Mutations in a minibinder against AlpA

The target was prophage CP4-57 regulatory protein (AlpA), from Gammaproteobacteria.

Target sequence: MKYYEFTLVAKGIEEYQDPIVEIGDDLIDAGVDDCIVVMRNNAVLLDFDRESISYMEATLSAIKQIEKITKLVVISIDAGQYIGLSDAAELSDMTRSALSKYSTGRRGDGTFPCPYLRVSGKTPLYDWAEVSEWLSSKRIIENELAQNARITSKINTSLKIRNRNELEEIKSITNQLLAS

Starting binder sequence: MDLRKVLKMMSKQLRANFDEEEYDRMADIAELYLNGDDEAFEKALEEFREHLEERGDDGDLFRKFKQFLKAIKRMQ

Predicted structure:
């Protein structure tokens, strides 16, 4: 057992008159003592420090618990997914310069992942799970950091597509893509 | 917002129990944290951890205090 720190982003604030107080009361009433409710930039943030057997169990149990005891809907784990190299440096505890050298092939074997979005822009965005897995494969960061990044990516994808109509449309598109 | 008042409100959510002097110290430490005075903050933070340990904290209250600090920073 160890403690996992993570932040959940949720919507549904309009269901409340005094959200911080009312959501806080829901947490107290349910005996939840590892979560602080914060509001920032029109988002509801749920800051957890959860003791669990794994990061996946910690995050999934927290999401399920919040949606059971509040009127909120969790939309993501706020841990980076598509990010610039400055954010990747912060998440990996590396310098921006070191990551830039990997990204251009000046350092490493030239296999650093390519950008995923805004590729032609001044600040291209990378898939953090891919970057962290690459860094782990080169033993630059701890494997757990990459494992948690991949778990976050999978959970966030699941949260986005769990609407039944959206899921069925995405299944259809996926089947077309898989048909060679 | 008054840091002492905010800390008291957060304590209710986390079921954390601190006395009035401890809340004053927590507010002072939070201000050091927010101001970016890293050396003074780390020293005060460690001294507070030792204080809590001396009165029987097994690390639970100190961990909850660190959780408060993160939350307060995000409110900025």
């Amino acid at each position: 057992m160890k403690y996992y720190e993570f932040t959940l982003v949720a919507k549904g604030i309009e269901e409340y008159q005094d959200p911080i107080v009312e959501i806080g009361d829901d947490l107290i009433d349910a005996g939840v003592d590892d979560c602080i409710v914060v509001m920032r930039n029109n988002a509801v943030l749920l800051d957890f420090d959860r003791e669990s057997i794994s990061y996946m169990e910690a995050t999934l149990s927290a999401i399920k618990q919040i949606e059971k005891i509040t009127k909120l809907v969790v939309i993501s784990i706020d841990a980076g997914q598509y990010i610039g190299l400055s954010d990747a440096a912060e998440l990996s505890d590396m310098t921006r310069s070191a990551l830039s050298k990997y990204s251009t092939g000046r350092r490493g074997d030239g296999t650093f992942p390519c950008p995923y979005l805004r590729v032609s822009g001044k600040t291209p965005l990378y898939d953090w799970a891919e970057v962290s897995e690459w860094l782990s494969s080169k033993r630059i960061i701890e494997n757990e950091l990459a494992q948690n990044a991949r778990i976050t990516s999978k959970i966030n994808t699941s949260l986005k597509i769990r609407n039944r109509n959206e899921l069925e449309e995405i299944k259809s598109i996926t089947n077309q893509l898989l048909a060679s | 917002m008054d840091l002492r008042k905010v800390l008291k409100m957060m304590s209710k959510q986390l079921r954390a129990n601190f006395d009035e002097e401890e809340y004053d110290r927590m507010a002072d430490i939070a201000e050091l944290y927010l101001n970016g005075d890293d050396e003074a903050f780390e020293k005060a933070l460690e001294e507070f951890r030792e204080h809590l340990e001396e009165r029987g904290d097994d690390g639970d209250l100190f961990r909850k205090f660190k959780q408060f600090l993160k939350a307060i920073k995000r409110m900025q």

All structures and outcomes described here were predicted by computer, and binding was never measured.

Step 1, K12Y+Q76M, left the modelled interaction about as strong as before. Tyr12, in the binder's first helix, rested against target Ile28, which lysine had only grazed, while Met76 at the binder's tail lost the backbone hydrogen bond to target Arg40. The effects may have cancelled, or both may have been small. The starting design remained the running best.

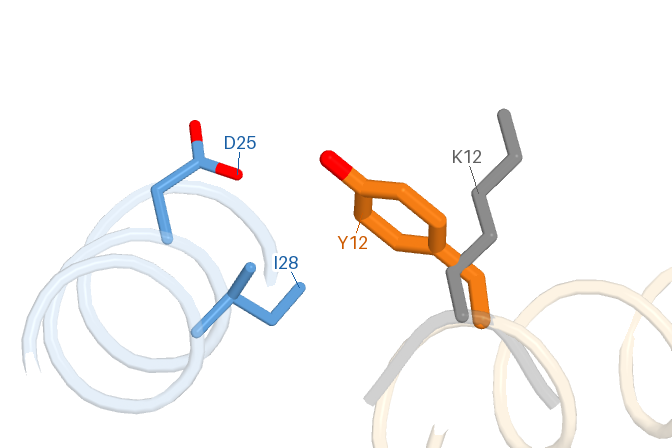
K12Y near target Asp25 and Ile28, with the old side chain in gray, the new one in orange and target residues in blue. Each close-up shows one of several predicted models, with close polar atoms joined by dashes; a bond that most other predictions lack is treated as absent in the text.

Step 2, L14I+K70L, made the modelled interaction far weaker and was dropped. Binder Leu14 had lain against target Asp34, Cys35 and Ile36, and Lys70, in the binder's fourth helix, had formed a salt bridge with target Glu5. The variant could not be placed reliably, so altered branching and lost charge were only possible causes.

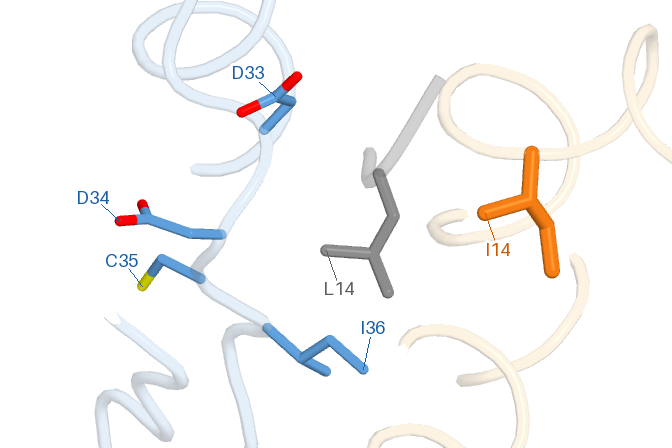
L14I overlaid on the earlier design's pose, beside target Asp33, Asp34, Cys35 and Ile36.

With K64H+Q67H+A71Y in step 3, the modelled interaction was again much weaker, and no dependable complex emerged. Binder Lys64 had paired with target Asp33, and binder Gln67 had hydrogen-bonded to the target backbone at Asp34 and Asp47. Binder Ala71 had sat against target Ile36, where a tyrosine may not have fitted. None of the mutations was kept.

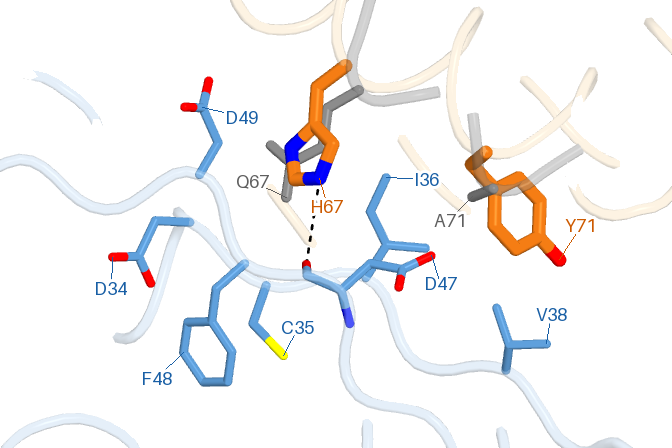
Q67H and A71Y with nearby target residues, including Asp34, Ile36, Asp47 and Asp49.

Step 4, L14H+K64E+Q76N, greatly weakened the modelled interaction and was discarded. The binder's placement became uncertain. Plausibly, histidine was too polar to replace leucine against target Ile36, or glutamate was repelled by target Asp33, the lysine's former partner. The fate of the tail's bond to target Arg40 was unknown.

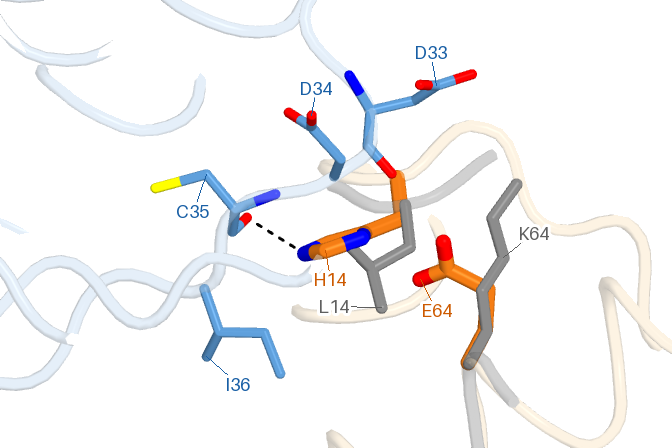
L14H and K64E beside target Asp33 through Ile36.

In step 5, R15Q strengthened the modelled interaction and gave a new running best. Arg15, in the loop after the binder's first helix, had hydrogen-bonded to the backbone of target Ile28 and touched target Gly31 and Asp33. Glutamine kept only the Asp33 contact, while binder Met75 gained a backbone hydrogen bond to target Arg40. The local losses did not explain the gain, though a shorter side chain may have let the binder settle differently.

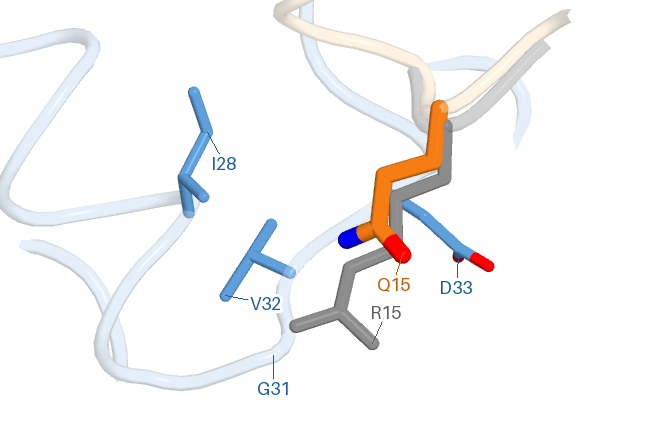
R15Q with target Ile28, Gly31, Val32 and Asp33.

Step 6 added Q13I+Q15E+F68Y, and the modelled interaction became far weaker, with no trustworthy arrangement of the chains. Isoleucine could not supply the side-chain hydrogen bond from binder Gln13 to the backbone of target Val37. Glutamate brought a like charge toward target Asp33, and tyrosine added a hydroxyl to a ring that had met target Ile36. Any of these could have mattered, and all were dropped.

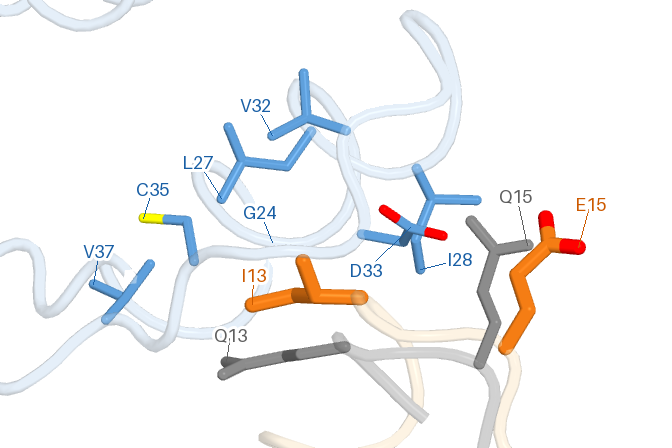
Q13I and Q15E among target residues including Ile28, Asp33, Cys35 and Val37.

The mutations of step 7, M9L+K12R+K66R, made no appreciable difference to the modelled interaction and were not kept. Binder Arg12 added a salt bridge to target Asp25 and preserved the packing that lysine by now made on target Ile28. Binder position 9 still only brushed target Ile20, and position 66 had no lasting partner. Losing the bond between binder Met75 and target Arg40 may have offset the new bridge.

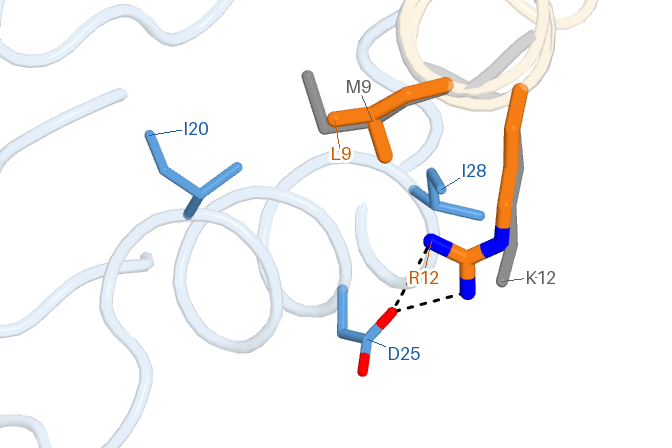
K12R and M9L with target Ile20, Asp25 and Ile28.

After D60T in step 8, the modelled interaction held level, and the running best stood. Neither side chain at this fourth-helix position engaged the target steadily. Binder Lys64 recovered its salt bridge to target Asp33, which had lapsed in the running best, suggesting that this bridge was worth little.

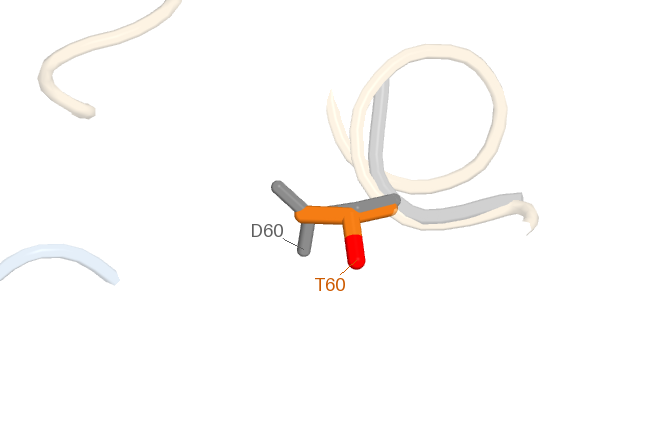
D60T, with no target residue close enough to be drawn.

Step 9, M10L+L14F, weakened the modelled interaction and was set aside. Both binder positions still met target Ile36, and the new ring also reached target Asp33. However, binder Gln13 moved its hydrogen bond along the target backbone from Val37 to Cys35, and binder Lys12 and Gln15 lost their packing. The bulkier ring may have displaced the first helix, although it was not tested apart from M10L.

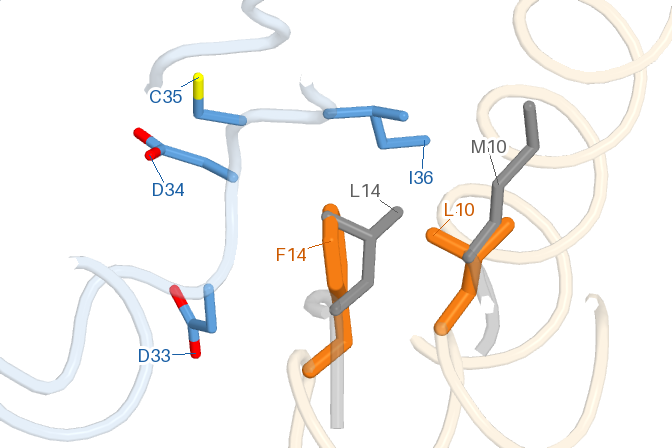
L14F and M10L beside target Asp33 through Ile36.

Step 10 tried K12R alone, and the modelled interaction was essentially unchanged. Arginine again bridged to target Asp25 while lying against target Ile28, and binder Arg74 lost contact with target Leu45. A salt bridge often barely repays the cost of stripping water from its charges, which may have applied here. The running best kept lysine.

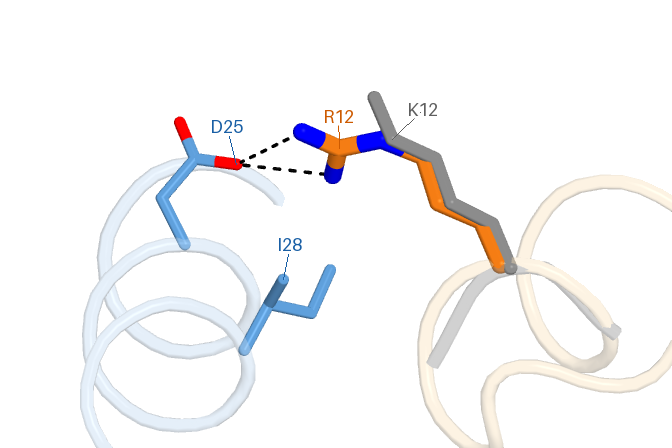
K12R with target Asp25 and Ile28.

K12F+Q13F, in step 11, produced a much weaker modelled interaction and was rejected. No reliable complex was available to inspect. Since an aromatic ring near target Ile28 had been tolerated at binder position 12 in step 1, suspicion fell more on Q13F, which replaced the amide bonded to target Val37 with a bulky nonpolar group.

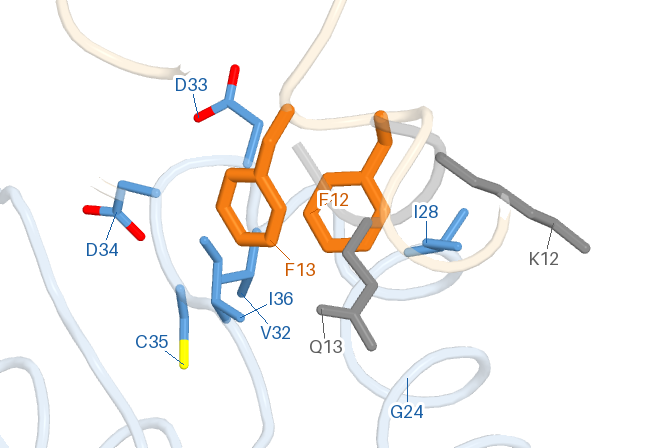
Q13F and K12F overlaid on the earlier design's pose, near target residues including Gly24, Ile28 and Cys35.

Step 12 combined L14H+F68D+K70E, and the modelled interaction weakened sharply, leaving the binder without a well-defined position. Binder Leu14 and Phe68 had both covered target Ile36, a job poorly suited to polar replacements. Glutamate at binder position 70 also turned an attraction to target Glu5 into a likely repulsion. The running best was retained.

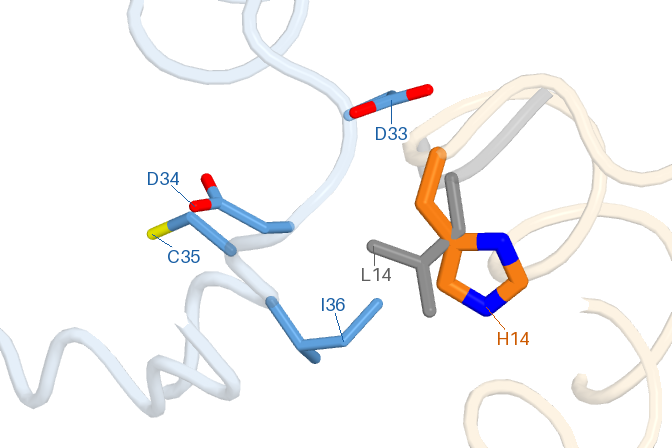
L14H beside target Asp33 through Ile36.

In step 13, Q15H+F68W+Q76D gave a weaker modelled interaction and was not adopted. Binder His15 added contact with target Gly31, but binder Trp68 scarcely reached target Ile36 despite its size. Binder positions 75 and 76 lost their backbone hydrogen bonds to target Arg40, and binder Arg74 parted from target Leu45 and Asp78. The binder's C-terminal end appeared to have loosened.

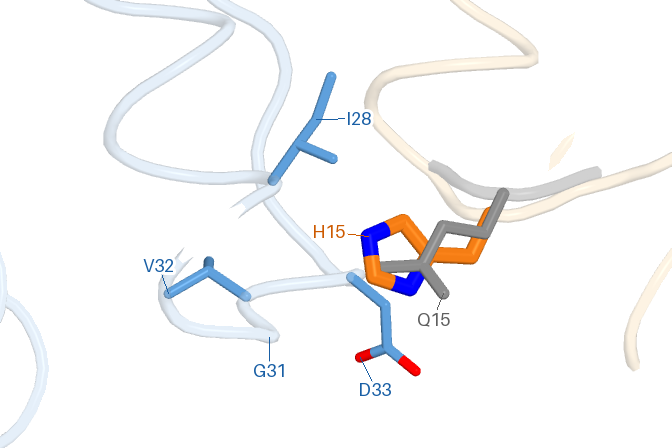
Q15H with target Ile28, Gly31, Val32 and Asp33.

Step 14, K64E+R74D, left the modelled interaction far weaker and was abandoned. Binder Lys64 had only skimmed target Asp33, but binder Arg74 had hydrogen-bonded to target Thr7 and formed salt bridges with target Asp47 and Asp78. Repulsion from this acidic surface was a reasonable inference, though the variant's geometry was too uncertain to show it.

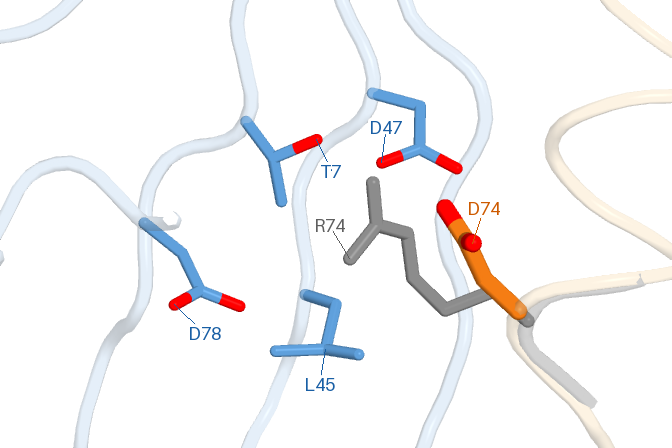
R74D overlaid on the earlier design's pose, with target Thr7, Leu45, Asp47 and Asp78.

With K12M+K70Y in step 15, the modelled interaction got weaker, so neither mutation was kept. Binder Met12 made only glancing contact with target Ile28. Binder Tyr70 leaned on target Asp47 but gave up the salt bridge to target Glu5, and binder Arg74 slipped off target Leu45. This was consistent with a preference for positive charge at position 70, without isolating it.

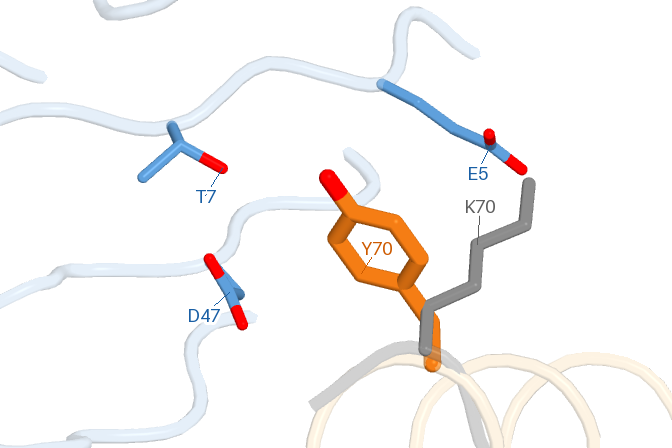
K70Y with target Glu5, Thr7 and Asp47.

Step 16, Q13V+F68Y+R74E, caused a large weakening of the modelled interaction and went no further. The binder had no credible placement. The mutations removed the amide that bonded to target Val37, added polarity beside target Ile36 and put an acid where arginine had paired with target Asp47 and Asp78. Their shares of the loss could not be separated.

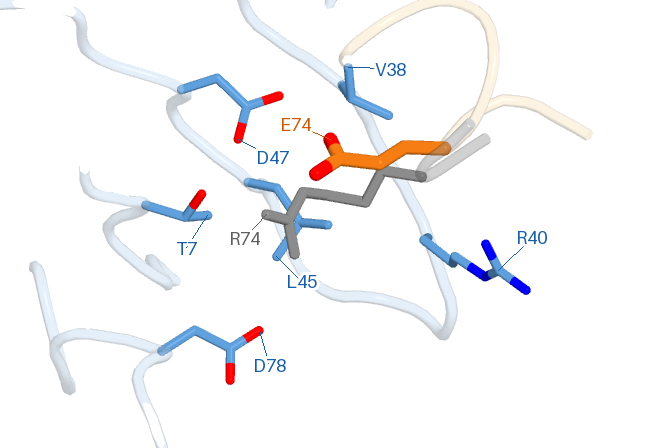
R74E among target residues including Thr7, Leu45, Asp47 and Asp78.

In step 17, L32A+R74M made the modelled interaction stronger, and both mutations joined R15Q in the running best. Binder Met74 gave up arginine's salt bridges and its hydrogen bond to target Thr7, yet lay against target Thr7, Leu45 and Asp47 and kept a backbone bond to target Arg40. Binder Lys70 picked up a bridge to Asp47, while binder Met75 lost its bond to Arg40. Position 74 thus needed no positive charge, and the earlier acids may have suffered from repulsion or poor packing. Position 32, in the binder's second helix, had no stable target contact before or after, though an indirect contribution remained possible.

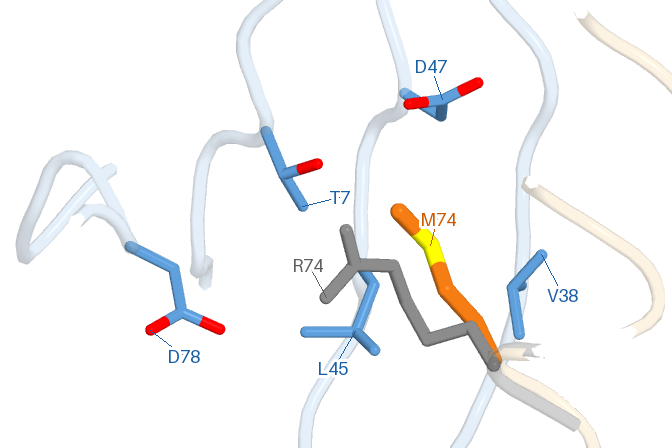
R74M with target Thr7, Val38, Leu45, Asp47 and Asp78.

Step 18, K12R+F68M+K70R, strengthened the modelled interaction further and became the running best. Binder Arg70 kept the bridges to target Glu5 and Asp47, packed against Glu5 and added a hydrogen bond to the backbone of target Phe48, as its broad guanidinium group allows. Binder Met68 took over phenylalanine's contact with target Ile36, and binder Arg12 bridged to target Asp25. Because K12R alone had been neutral, the gain more probably came from position 68, position 70 or the combination.

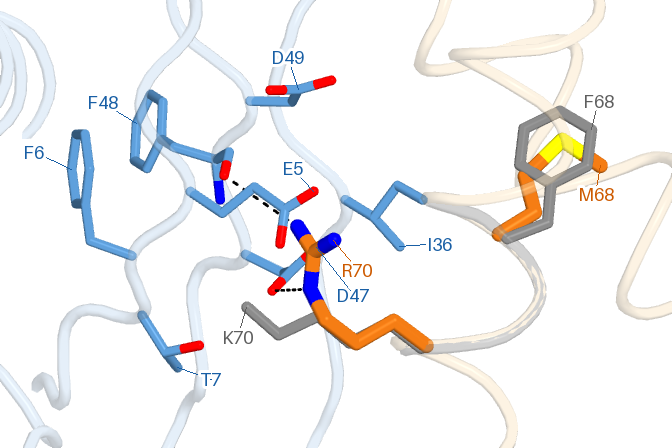
K70R and F68M with target residues including Glu5, Ile36, Asp47 and Phe48.

The best design overall came from step 18 and carried K12R+R15Q+L32A+F68M+K70R+R74M. Its modelled interaction was far stronger than that of the starting design, and its interface was predicted with confidence.

Final binder sequence: MDLRKVLKMMSRQLQANFDEEEYDRMADIAEAYLNGDDEAFEKALEEFREHLEERGDDGDLFRKFKQMLRAIKMMQ

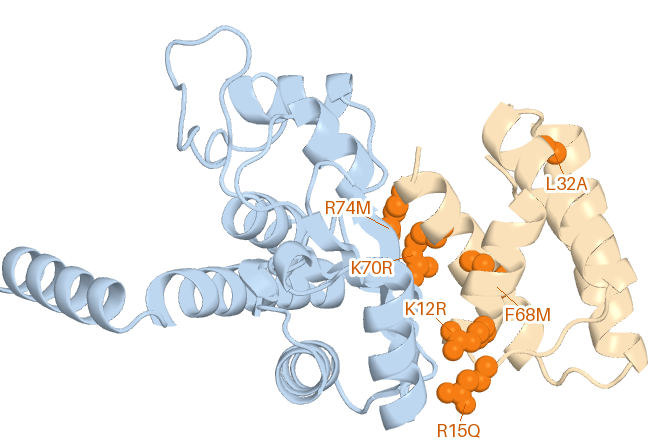
The whole final complex, with the target in pale blue, the binder in pale orange and side chains that differ from the start as orange spheres.

Overall, the predictions favored a binder whose first and fourth helices enclosed target Ile36 with nonpolar side chains of modest size: Met10, Leu14, Met68 and Ala71. Binder Met9 and Met75 extended the packing to target Ile20 and Val38. Hydrogen bonds to the target backbone came from binder Gln13 and Gln67, and the binder's own backbone at positions 74 and 76 held target Arg40.

The favored design met the target's acids with selectively placed positive charge: binder Arg70 between target Glu5 and Asp47, and the never-mutated binder Arg63 against target Asp49 and Tyr3. Lysine and arginine served about equally at binder position 12, while neutral glutamine was preferred to arginine at 15, and methionine suited 74.

The predictions disfavored variants with acids at binder positions 15, 64, 68, 70 or 74, hydrophobic residues at 13, uncharged residues at 70, larger rings at 68, or replacements for Leu14, Gln67 or Ala71. All of these came in combination with other mutations, so each is a provisional choice to avoid.